The binder covered one face of a short helix and the loop that follows it, on a DUF2188 domain-containing protein from an unclassified Luteibacter. This surface was a mixed one, with exposed aromatic side chains lying next to basic and acidic ones. The binder was an antibody Fv, a pair of heavy-chain and light-chain variable domains. Every structure and binding effect described here was computed, not measured.

Target sequence: MTAVTIYVARPSTARGLWRMTTNGRAEQFHATEGEAMKAATWLARFLEDAGEEVVVKMEAADGHWEIMRS

Starting design: VH: DVQLQESGPGLVKPSQSLSLTCSVTGYSITSGGSWNWIRQFPGNKLEWMGYIEYDGRTAYNPSLKNRVSITRDTSKNQFFLKLNSVTAEDTARYYCTRRRKGSAYWGQGTLVTVSA VL: DIVMTQSQKFMSTSVGDRVSITCKASQNVGSLLAWYQQKPGQSPKLLIYSASKRQTGVPDRFTGSGSGTDFTLTINNMKSEDLADYFCQQLNPKSSTFGAGTKLELK

Modelled complex:
Amino acid sequence: MTAVTIYVARPSTARGLWRMTTNGRAEQFHATEGEAMKAATWLARFLEDAGEEVVVKMEAADGHWEIMRS
Amino acid sequence: DVQLQESGPGLVKPSQSLSLTCSVTGYSITSGGSWNWIRQFPGNKLEWMGYIEYDGRTAYNPSLKNRVSITRDTSKNQFFLKLNSVTAEDTARYYCTRRRKGSAYWGQGTLVTVSA
Amino acid sequence: DIVMTQSQKFMSTSVGDRVSITCKASQNVGSLLAWYQQKPGQSPKLLIYSASKRQTGVPDRFTGSGSGTDFTLTINNMKSEDLADYFCQQLNPKSSTFGAGTKLELK
Repeated sequence: MTAVTIYVARPSTARGLWRMTTNGRAEQFHATEGEAMKAATWLARFLEDAGEEVVVKMEAADGHWEIMRS
Repeated sequence: DVQLQESGPGLVKPSQSLSLTCSVTGYSITSGGSWNWIRQFPGNKLEWMGYIEYDGRTAYNPSLKNRVSITRDTSKNQFFLKLNSVTAEDTARYYCTRRRKGSAYWGQGTLVTVSA
Repeated sequence: DIVMTQSQKFMSTSVGDRVSITCKASQNVGSLLAWYQQKPGQSPKLLIYSASKRQTGVPDRFTGSGSGTDFTLTINNMKSEDLADYFCQQLNPKSSTFGAGTKLELK
């Protein structure tokens, strides 16, 4: 089963940007966690409507990836 | 079952605007999906022009240089194409489509000729 | 802008043949690729979505393969009703493009 994974990564610094990436697409940057998750959710719906199986993962404060959508 | 039907003038003069309507039955355009305009030139080349999503977001083919806009009237379950400053090169068959797993639903298309 | 290249404009084939039509993307499109069949006087018909998934009602002799930049539509046991134009389309949220098409003809 081949799923597309969307990653929402925390800023590397306290004033840095949240990053959203997926395999084969350019990274997007967002000022807040909420904006990054809205973008990830919208992209997930777009890809699901195109026929993909999608997983959204967010980087938790301790560095592990938490599944937010599957 | 979802059906799409294009309507509008078949003849448009150069430098004017082309306006088309897609009437959708069998599914609400706000319930989901991506609502697209695609045209086919003489010689069969296909060109994606843009979409309006179920939530109202739009995207347009950059090659159309901001000449294109797509709007909708959700109360009539219709979406619209406007193409400004047309030339003879815009002569084509214009389709409205619903993208779901690719473009699975196509109207029958309407021929638009740009001629003086 | 992502260019989709179908290098074979025409392909000669016979009933019963295995036919492969190729499509190459100028950039990685993942699996967001669709294949369409178009017969004269008709709207395009979706055959394959997500690179390899058949649309409902499409015979299993049509298969799609590939990911990234190189994609193939294969018709096994070619039938006369399969004579048509075939187009690929990449699906990107911000822009979409079609290949120029491949016409299948009888030998």

Residues are numbered sequentially along each chain. At the start, heavy-chain CDR-H2 lay against target W42 and R45, while CDR-H3 reached target F46 and D49. The light chain covered target W42, F46, L47, G51 and E52. Each variant was made from the best design so far and compared with it.

Heavy-chain K101->L + light-chain Q55->H ranked about level with the start. Heavy-chain position 101, in CDR-H3, held target D49 through a backbone-to-backbone hydrogen bond, which leucine made just as lysine had. Light-chain position 55, in CDR-L2, had no steady target contact with either side chain. Neither edit was kept.

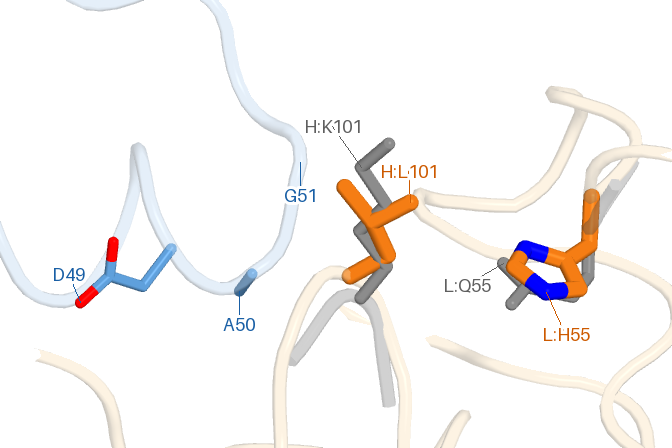
Heavy-chain K101->L + light-chain Q55->H with target D49, A50 and G51; in close-ups, old side chains are gray, new ones orange and target residues blue. Only one of the repeated predictions is pictured each time, with dashes for its possible hydrogen bonds; the description keeps to bonds found in a majority of the models.

Heavy-chain R57->M + R99->L was predicted to bind better. Methionine, in CDR-H2, lay against target W42 as arginine had, and CDR-H3 position 99 shifted from target F46 to D49. Heavy-chain D55 traded its hydrogen bond to target W42 for a salt bridge with R45. Heavy-chain G102 gained a backbone bond to target D49, and light-chain L91 met target A50. Less charge beside the aromatic patch may have helped, though neither edit could take the credit alone. Both were carried forward.

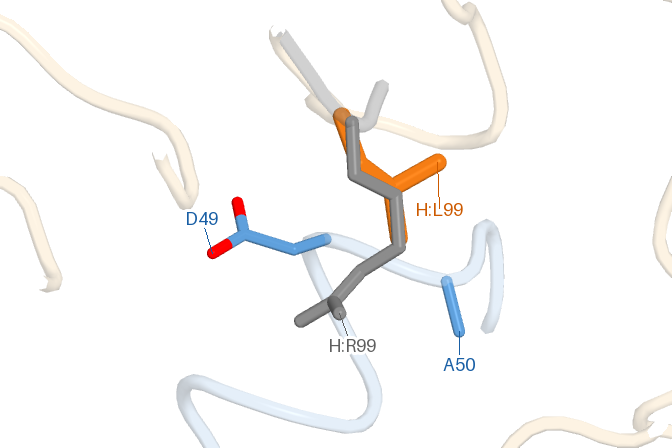
Heavy-chain R99->L with target D49 and A50, the old binder laid onto the new pose.

Heavy-chain L99->R + R100->Y left the ranking essentially unchanged. The restored arginine rested on target D49 as leucine had, and its CDR-H3 neighbor only grazed D49, whether arginine or tyrosine. Light-chain L91 lost its contact with target A50 at no evident cost. The pair was not kept.

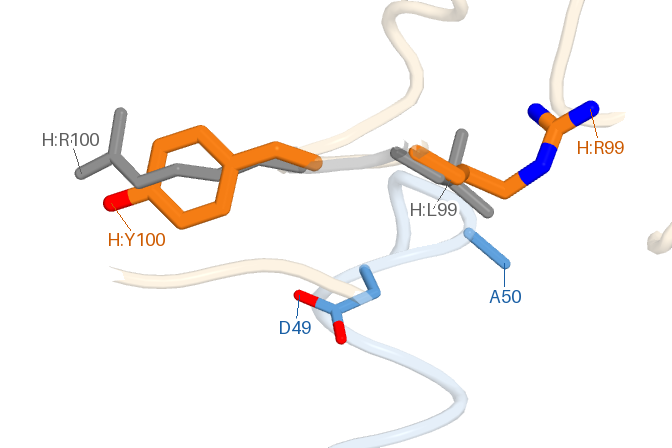
Heavy-chain L99->R + R100->Y with target D49 and A50.

With heavy-chain G33->R + E53->D, the modelled interaction got weaker. In CDR-H1, arginine formed a salt bridge with target D49, which glycine had hardly reached. In CDR-H2, aspartate hydrogen-bonded to target W42, whereas glutamate had sat near the like-charged D49. Heavy-chain L99 also met target F46. However, heavy-chain G102 lost its backbone bond to target D49, and light-chain S50 and L91 both let go of target A50. Those losses may have outweighed the gains, and the pair was dropped.

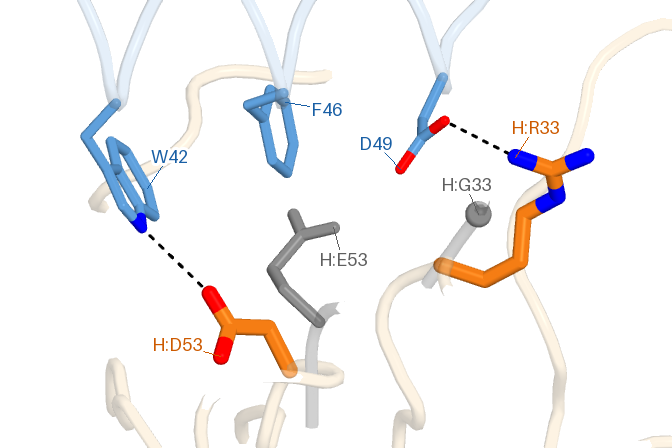
Heavy-chain G33->R + E53->D with target W42, F46 and D49.

Light-chain Y49->R was predicted to be tolerated, with no gain. This framework tyrosine had lain against target G51, while arginine only brushed A50 and G51. Light-chain S31, S50 and K53 each lost a hydrogen bond to the target, so the contacts did not explain the steady ranking. Tyrosine stayed.

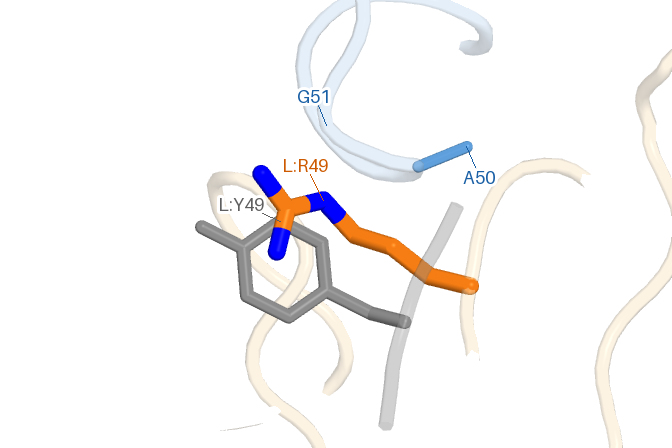
Light-chain Y49->R with target A50 and G51.

Heavy-chain D55->N ranked far lower. The CDR-H2 aspartate had formed a salt bridge with target R45, and with asparagine the complex could not be modelled reliably. The two side chains are close in size, which suggested that the negative charge mattered, though the uncertain structure could not show how. Aspartate was retained.

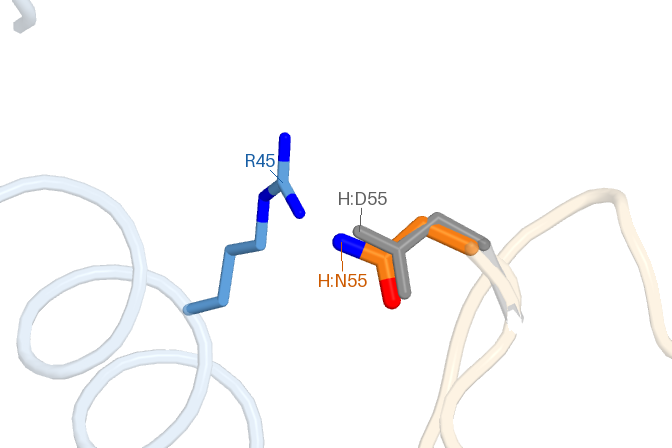
Heavy-chain D55->N with target R45, the variant laid onto the earlier design's pose.

Heavy-chain L99->Y was predicted to bind much worse and was discarded. Leucine had rested against target D49, but the tyrosine variant gave no trustworthy placement on the target. Since flexible arginine had fitted this CDR-H3 site, a broad, rigid ring may have been too awkward for the space.

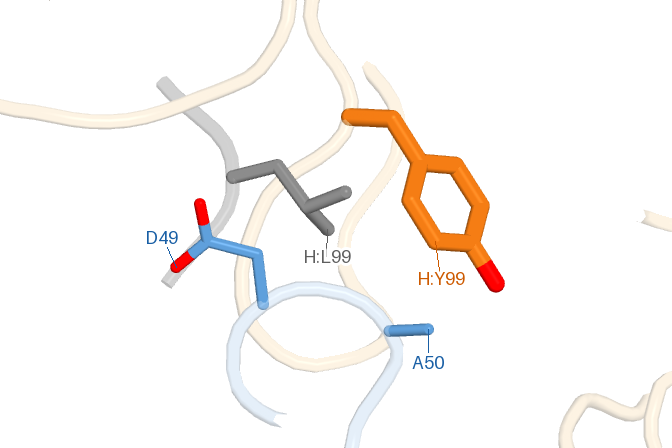
Heavy-chain L99->Y with target D49 and A50.

For heavy-chain M57->Q, the ranking hardly moved. Methionine had leaned on target W42, whereas the more polar glutamine only skimmed W42 and R45, and light-chain L91 slipped off target A50. Close packing at this CDR-H2 position therefore seemed dispensable. Methionine stayed.

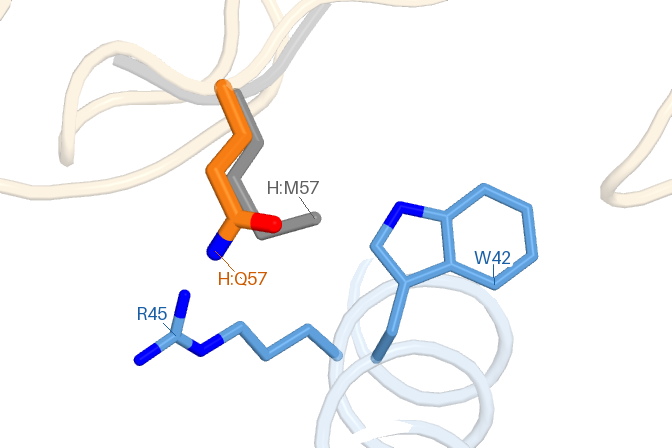
Heavy-chain M57->Q with target W42 and R45.

Heavy-chain E53->F strengthened the modelled interaction. Glutamate had put a negative charge near target D49; phenylalanine instead nestled against target W42, R45 and F46. Relieving repulsion while filling an aromatic patch was a plausible reason for the gain.

The surroundings adjusted too. The heavy-chain G33 backbone bonded to target D49, heavy-chain L99 moved from target D49 to A50, and heavy-chain Y54 stopped packing against target R45. Heavy-chain D55 exchanged its salt bridge for a hydrogen bond to target W42, so that bridge was apparently not essential in this arrangement. This became the best design so far.

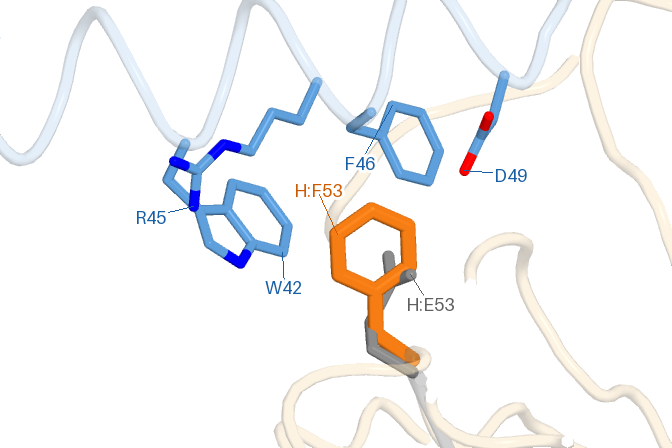
Heavy-chain E53->F with target W42, R45, F46 and D49, the old binder laid onto the new pose.

Heavy-chain K101->R made no appreciable difference to predicted binding and was not kept. Arginine preserved the backbone bond to target D49, as leucine had earlier. This CDR-H3 position appeared to contribute through its main chain, with little regard for the side chain.

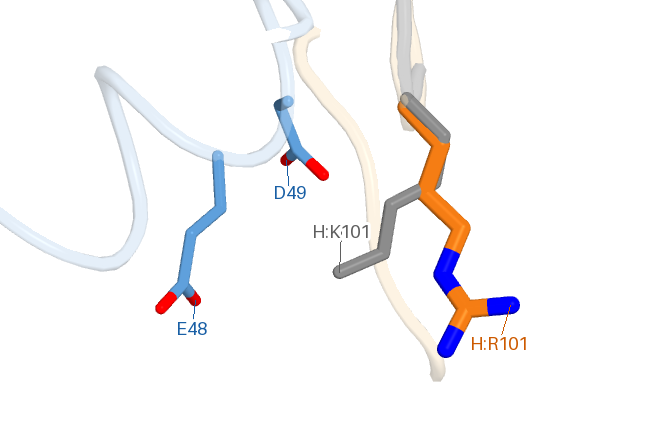
Heavy-chain K101->R with target E48 and D49.

Light-chain S50->K was predicted to be damaging. The small CDR-L2 serine had hydrogen-bonded to both target E52 and the G51 backbone. Lysine lay along E52 and formed a salt bridge with it, but gave up the G51 bond. Light-chain S31 also lost target E52, heavy-chain D55 lost target W42, and heavy-chain L99 lost target A50. One charge pair apparently could not replace several well-fitted contacts, so serine stayed.

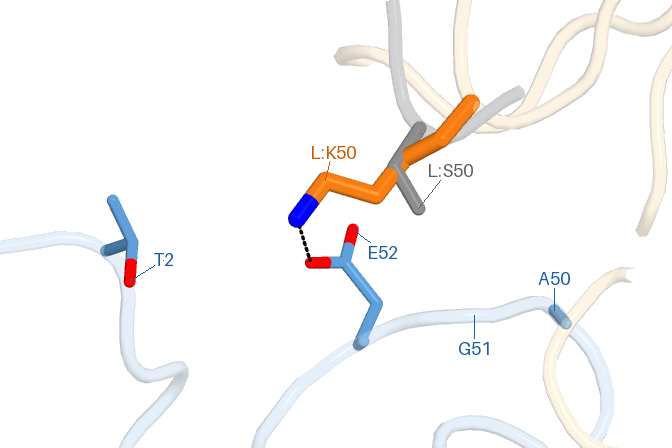
Light-chain S50->K with target A50, G51 and E52.

Heavy-chain L99->A + R100->E ranked much lower and was set aside. Alanine gave up leucine's contact with target A50 and only grazed D49, as did both arginine and glutamate at position 100. Heavy-chain F53 picked up target D49, but heavy-chain G102 lost its backbone bond to that residue. A gap in CDR-H3 packing, an acid near an acid, or both could have been responsible.

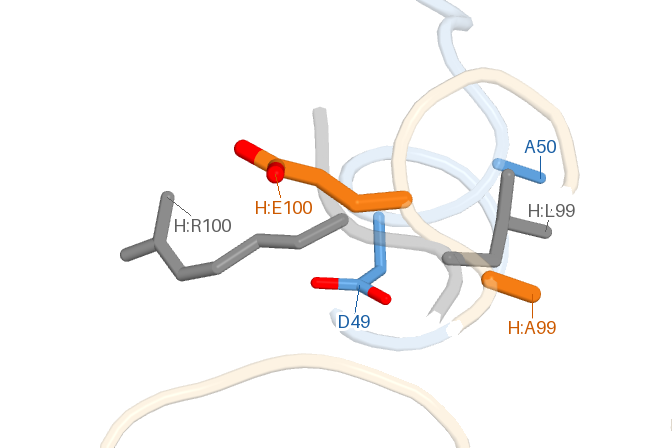
Heavy-chain L99->A + R100->E with target D49 and A50.

Heavy-chain F53->L made the modelled interaction far weaker. Where phenylalanine had touched target W42, R45 and F46, leucine scarcely reached W42. Heavy-chain L99 gained contact with target D49, but the hydrogen bonds from heavy-chain G33 and D55 disappeared. Leucine is also uncharged and hydrophobic, so the size and flat shape of the ring seemed to matter beyond simply removing an acid. Phenylalanine remained.

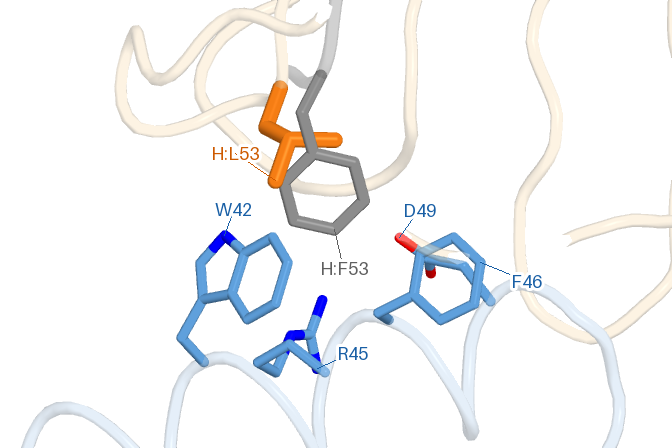
Heavy-chain F53->L with target W42, R45, F46 and D49.

Heavy-chain L99->R, this time alone, was predicted to bind about equally well. Arginine packed against target A50 just as leucine did, presumably using the nonpolar stretch of its side chain. This hinted that leucine was not what had driven the earlier paired gain, although the surrounding design had since changed. Leucine stayed.

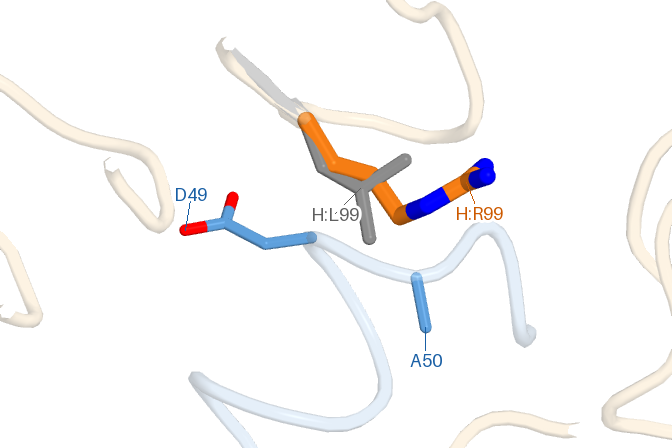
Heavy-chain L99->R with target D49 and A50.

Light-chain G30->Y ranked neither higher nor lower. The CDR-L1 glycine had no lasting target contact, while tyrosine reached R25 in a separate target loop. Heavy-chain Y54 also packed and hydrogen-bonded with target R45, and heavy-chain L99 moved from target A50 to D49. Widening the footprint seemed to add little, and the edit was not kept.

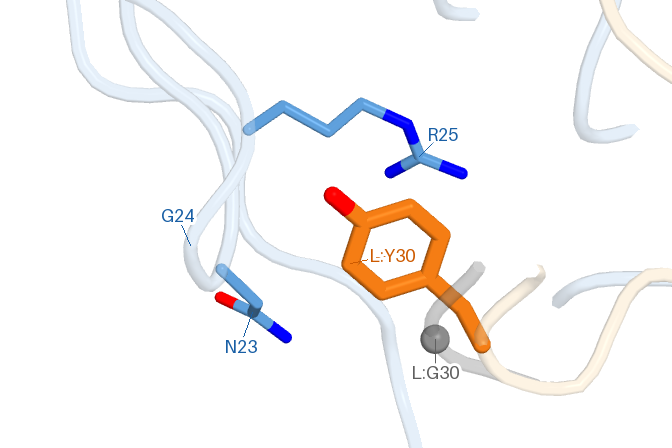
Light-chain G30->Y with target N23, G24 and R25.

Heavy-chain Y54->W was predicted to be tolerated but not advantageous. In CDR-H2, tyrosine had been only just within reach of target R45 and D49, whereas tryptophan settled against R45. Aromatic rings often pair well with arginine, but this contact did not lift the ranking, so tyrosine stayed.

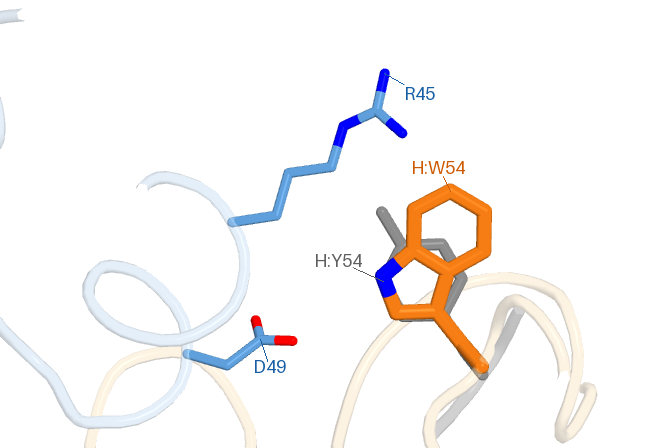
Heavy-chain Y54->W with target R45 and D49.

After heavy-chain G32->R, the modelled interaction was about as strong as before. The CDR-H1 glycine had merely brushed target D49. Arginine packed against target R45 and D49, bonded to the R45 backbone and formed salt bridges with E48 and D49. It also came close to the positive charges of target R45 and R69, so attraction and repulsion may have cancelled. Glycine was retained.

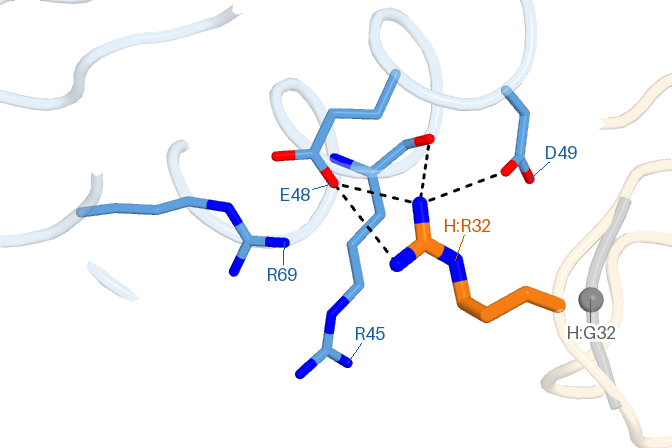
Heavy-chain G32->R with target R45, E48, D49 and R69.

Heavy-chain S34->L ranked higher and was kept. The CDR-H1 serine had made only glancing contact with target D49, while leucine reached target F46. Heavy-chain Y54 gained packing and a hydrogen bond with target R45, and heavy-chain R100 settled against target D49. Similar Y54 contacts had appeared earlier without benefit, making the extra hydrophobic cover on F46 the likelier explanation.

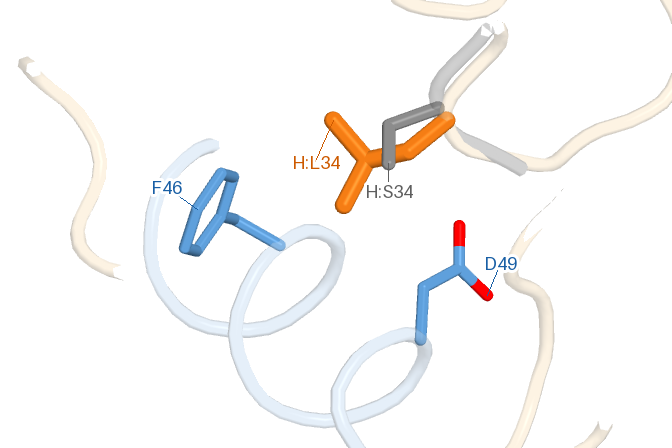
Heavy-chain S34->L with target F46 and D49.

That variant was the best overall, combining heavy-chain S34->L + E53->F + R57->M + R99->L with an unchanged light chain. It ranked far higher than the start, and its interface was predicted with confidence.

Final design: VH: DVQLQESGPGLVKPSQSLSLTCSVTGYSITSGGLWNWIRQFPGNKLEWMGYIFYDGMTAYNPSLKNRVSITRDTSKNQFFLKLNSVTAEDTARYYCTRLRKGSAYWGQGTLVTVSA VL: DIVMTQSQKFMSTSVGDRVSITCKASQNVGSLLAWYQQKPGQSPKLLIYSASKRQTGVPDRFTGSGSGTDFTLTINNMKSEDLADYFCQQLNPKSSTFGAGTKLELK

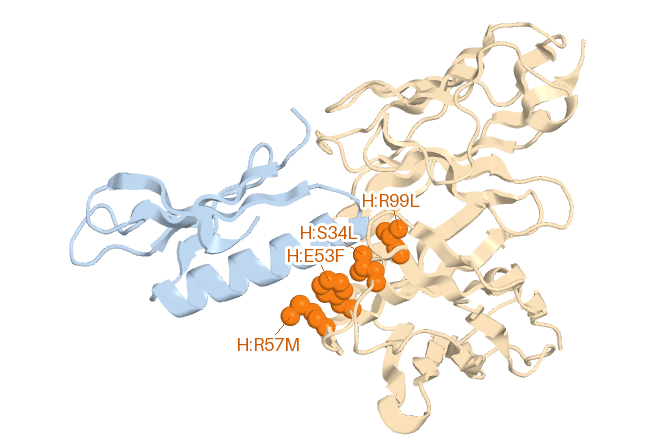
The final complex, with the target pale blue, the binder pale orange and side chains that differ from the start shown as orange spheres.

Against this target, the predictions favored close nonpolar cover of W42 and F46. That meant an aromatic ring at heavy-chain 53 and leucine at heavy-chain 34, alongside heavy-chain Y51 and M57 and light-chain L91 and P93. They also favored keeping aspartate at heavy-chain 55, near target W42 and R45, and either leucine or arginine at heavy-chain 99. Target D49 was held largely by the backbones of heavy-chain G33, K101 and G102, while target G51 and E52 suited a small hydrogen-bonding serine at light-chain 50.

The predictions argued against leucine or an acid at heavy-chain 53, asparagine at 55, tyrosine at 99, and alanine at 99 paired with glutamate at 100. They also gave no reason to add long basic side chains in pursuit of the target's acids: variants that placed a new one in a salt bridge ranked level or lower.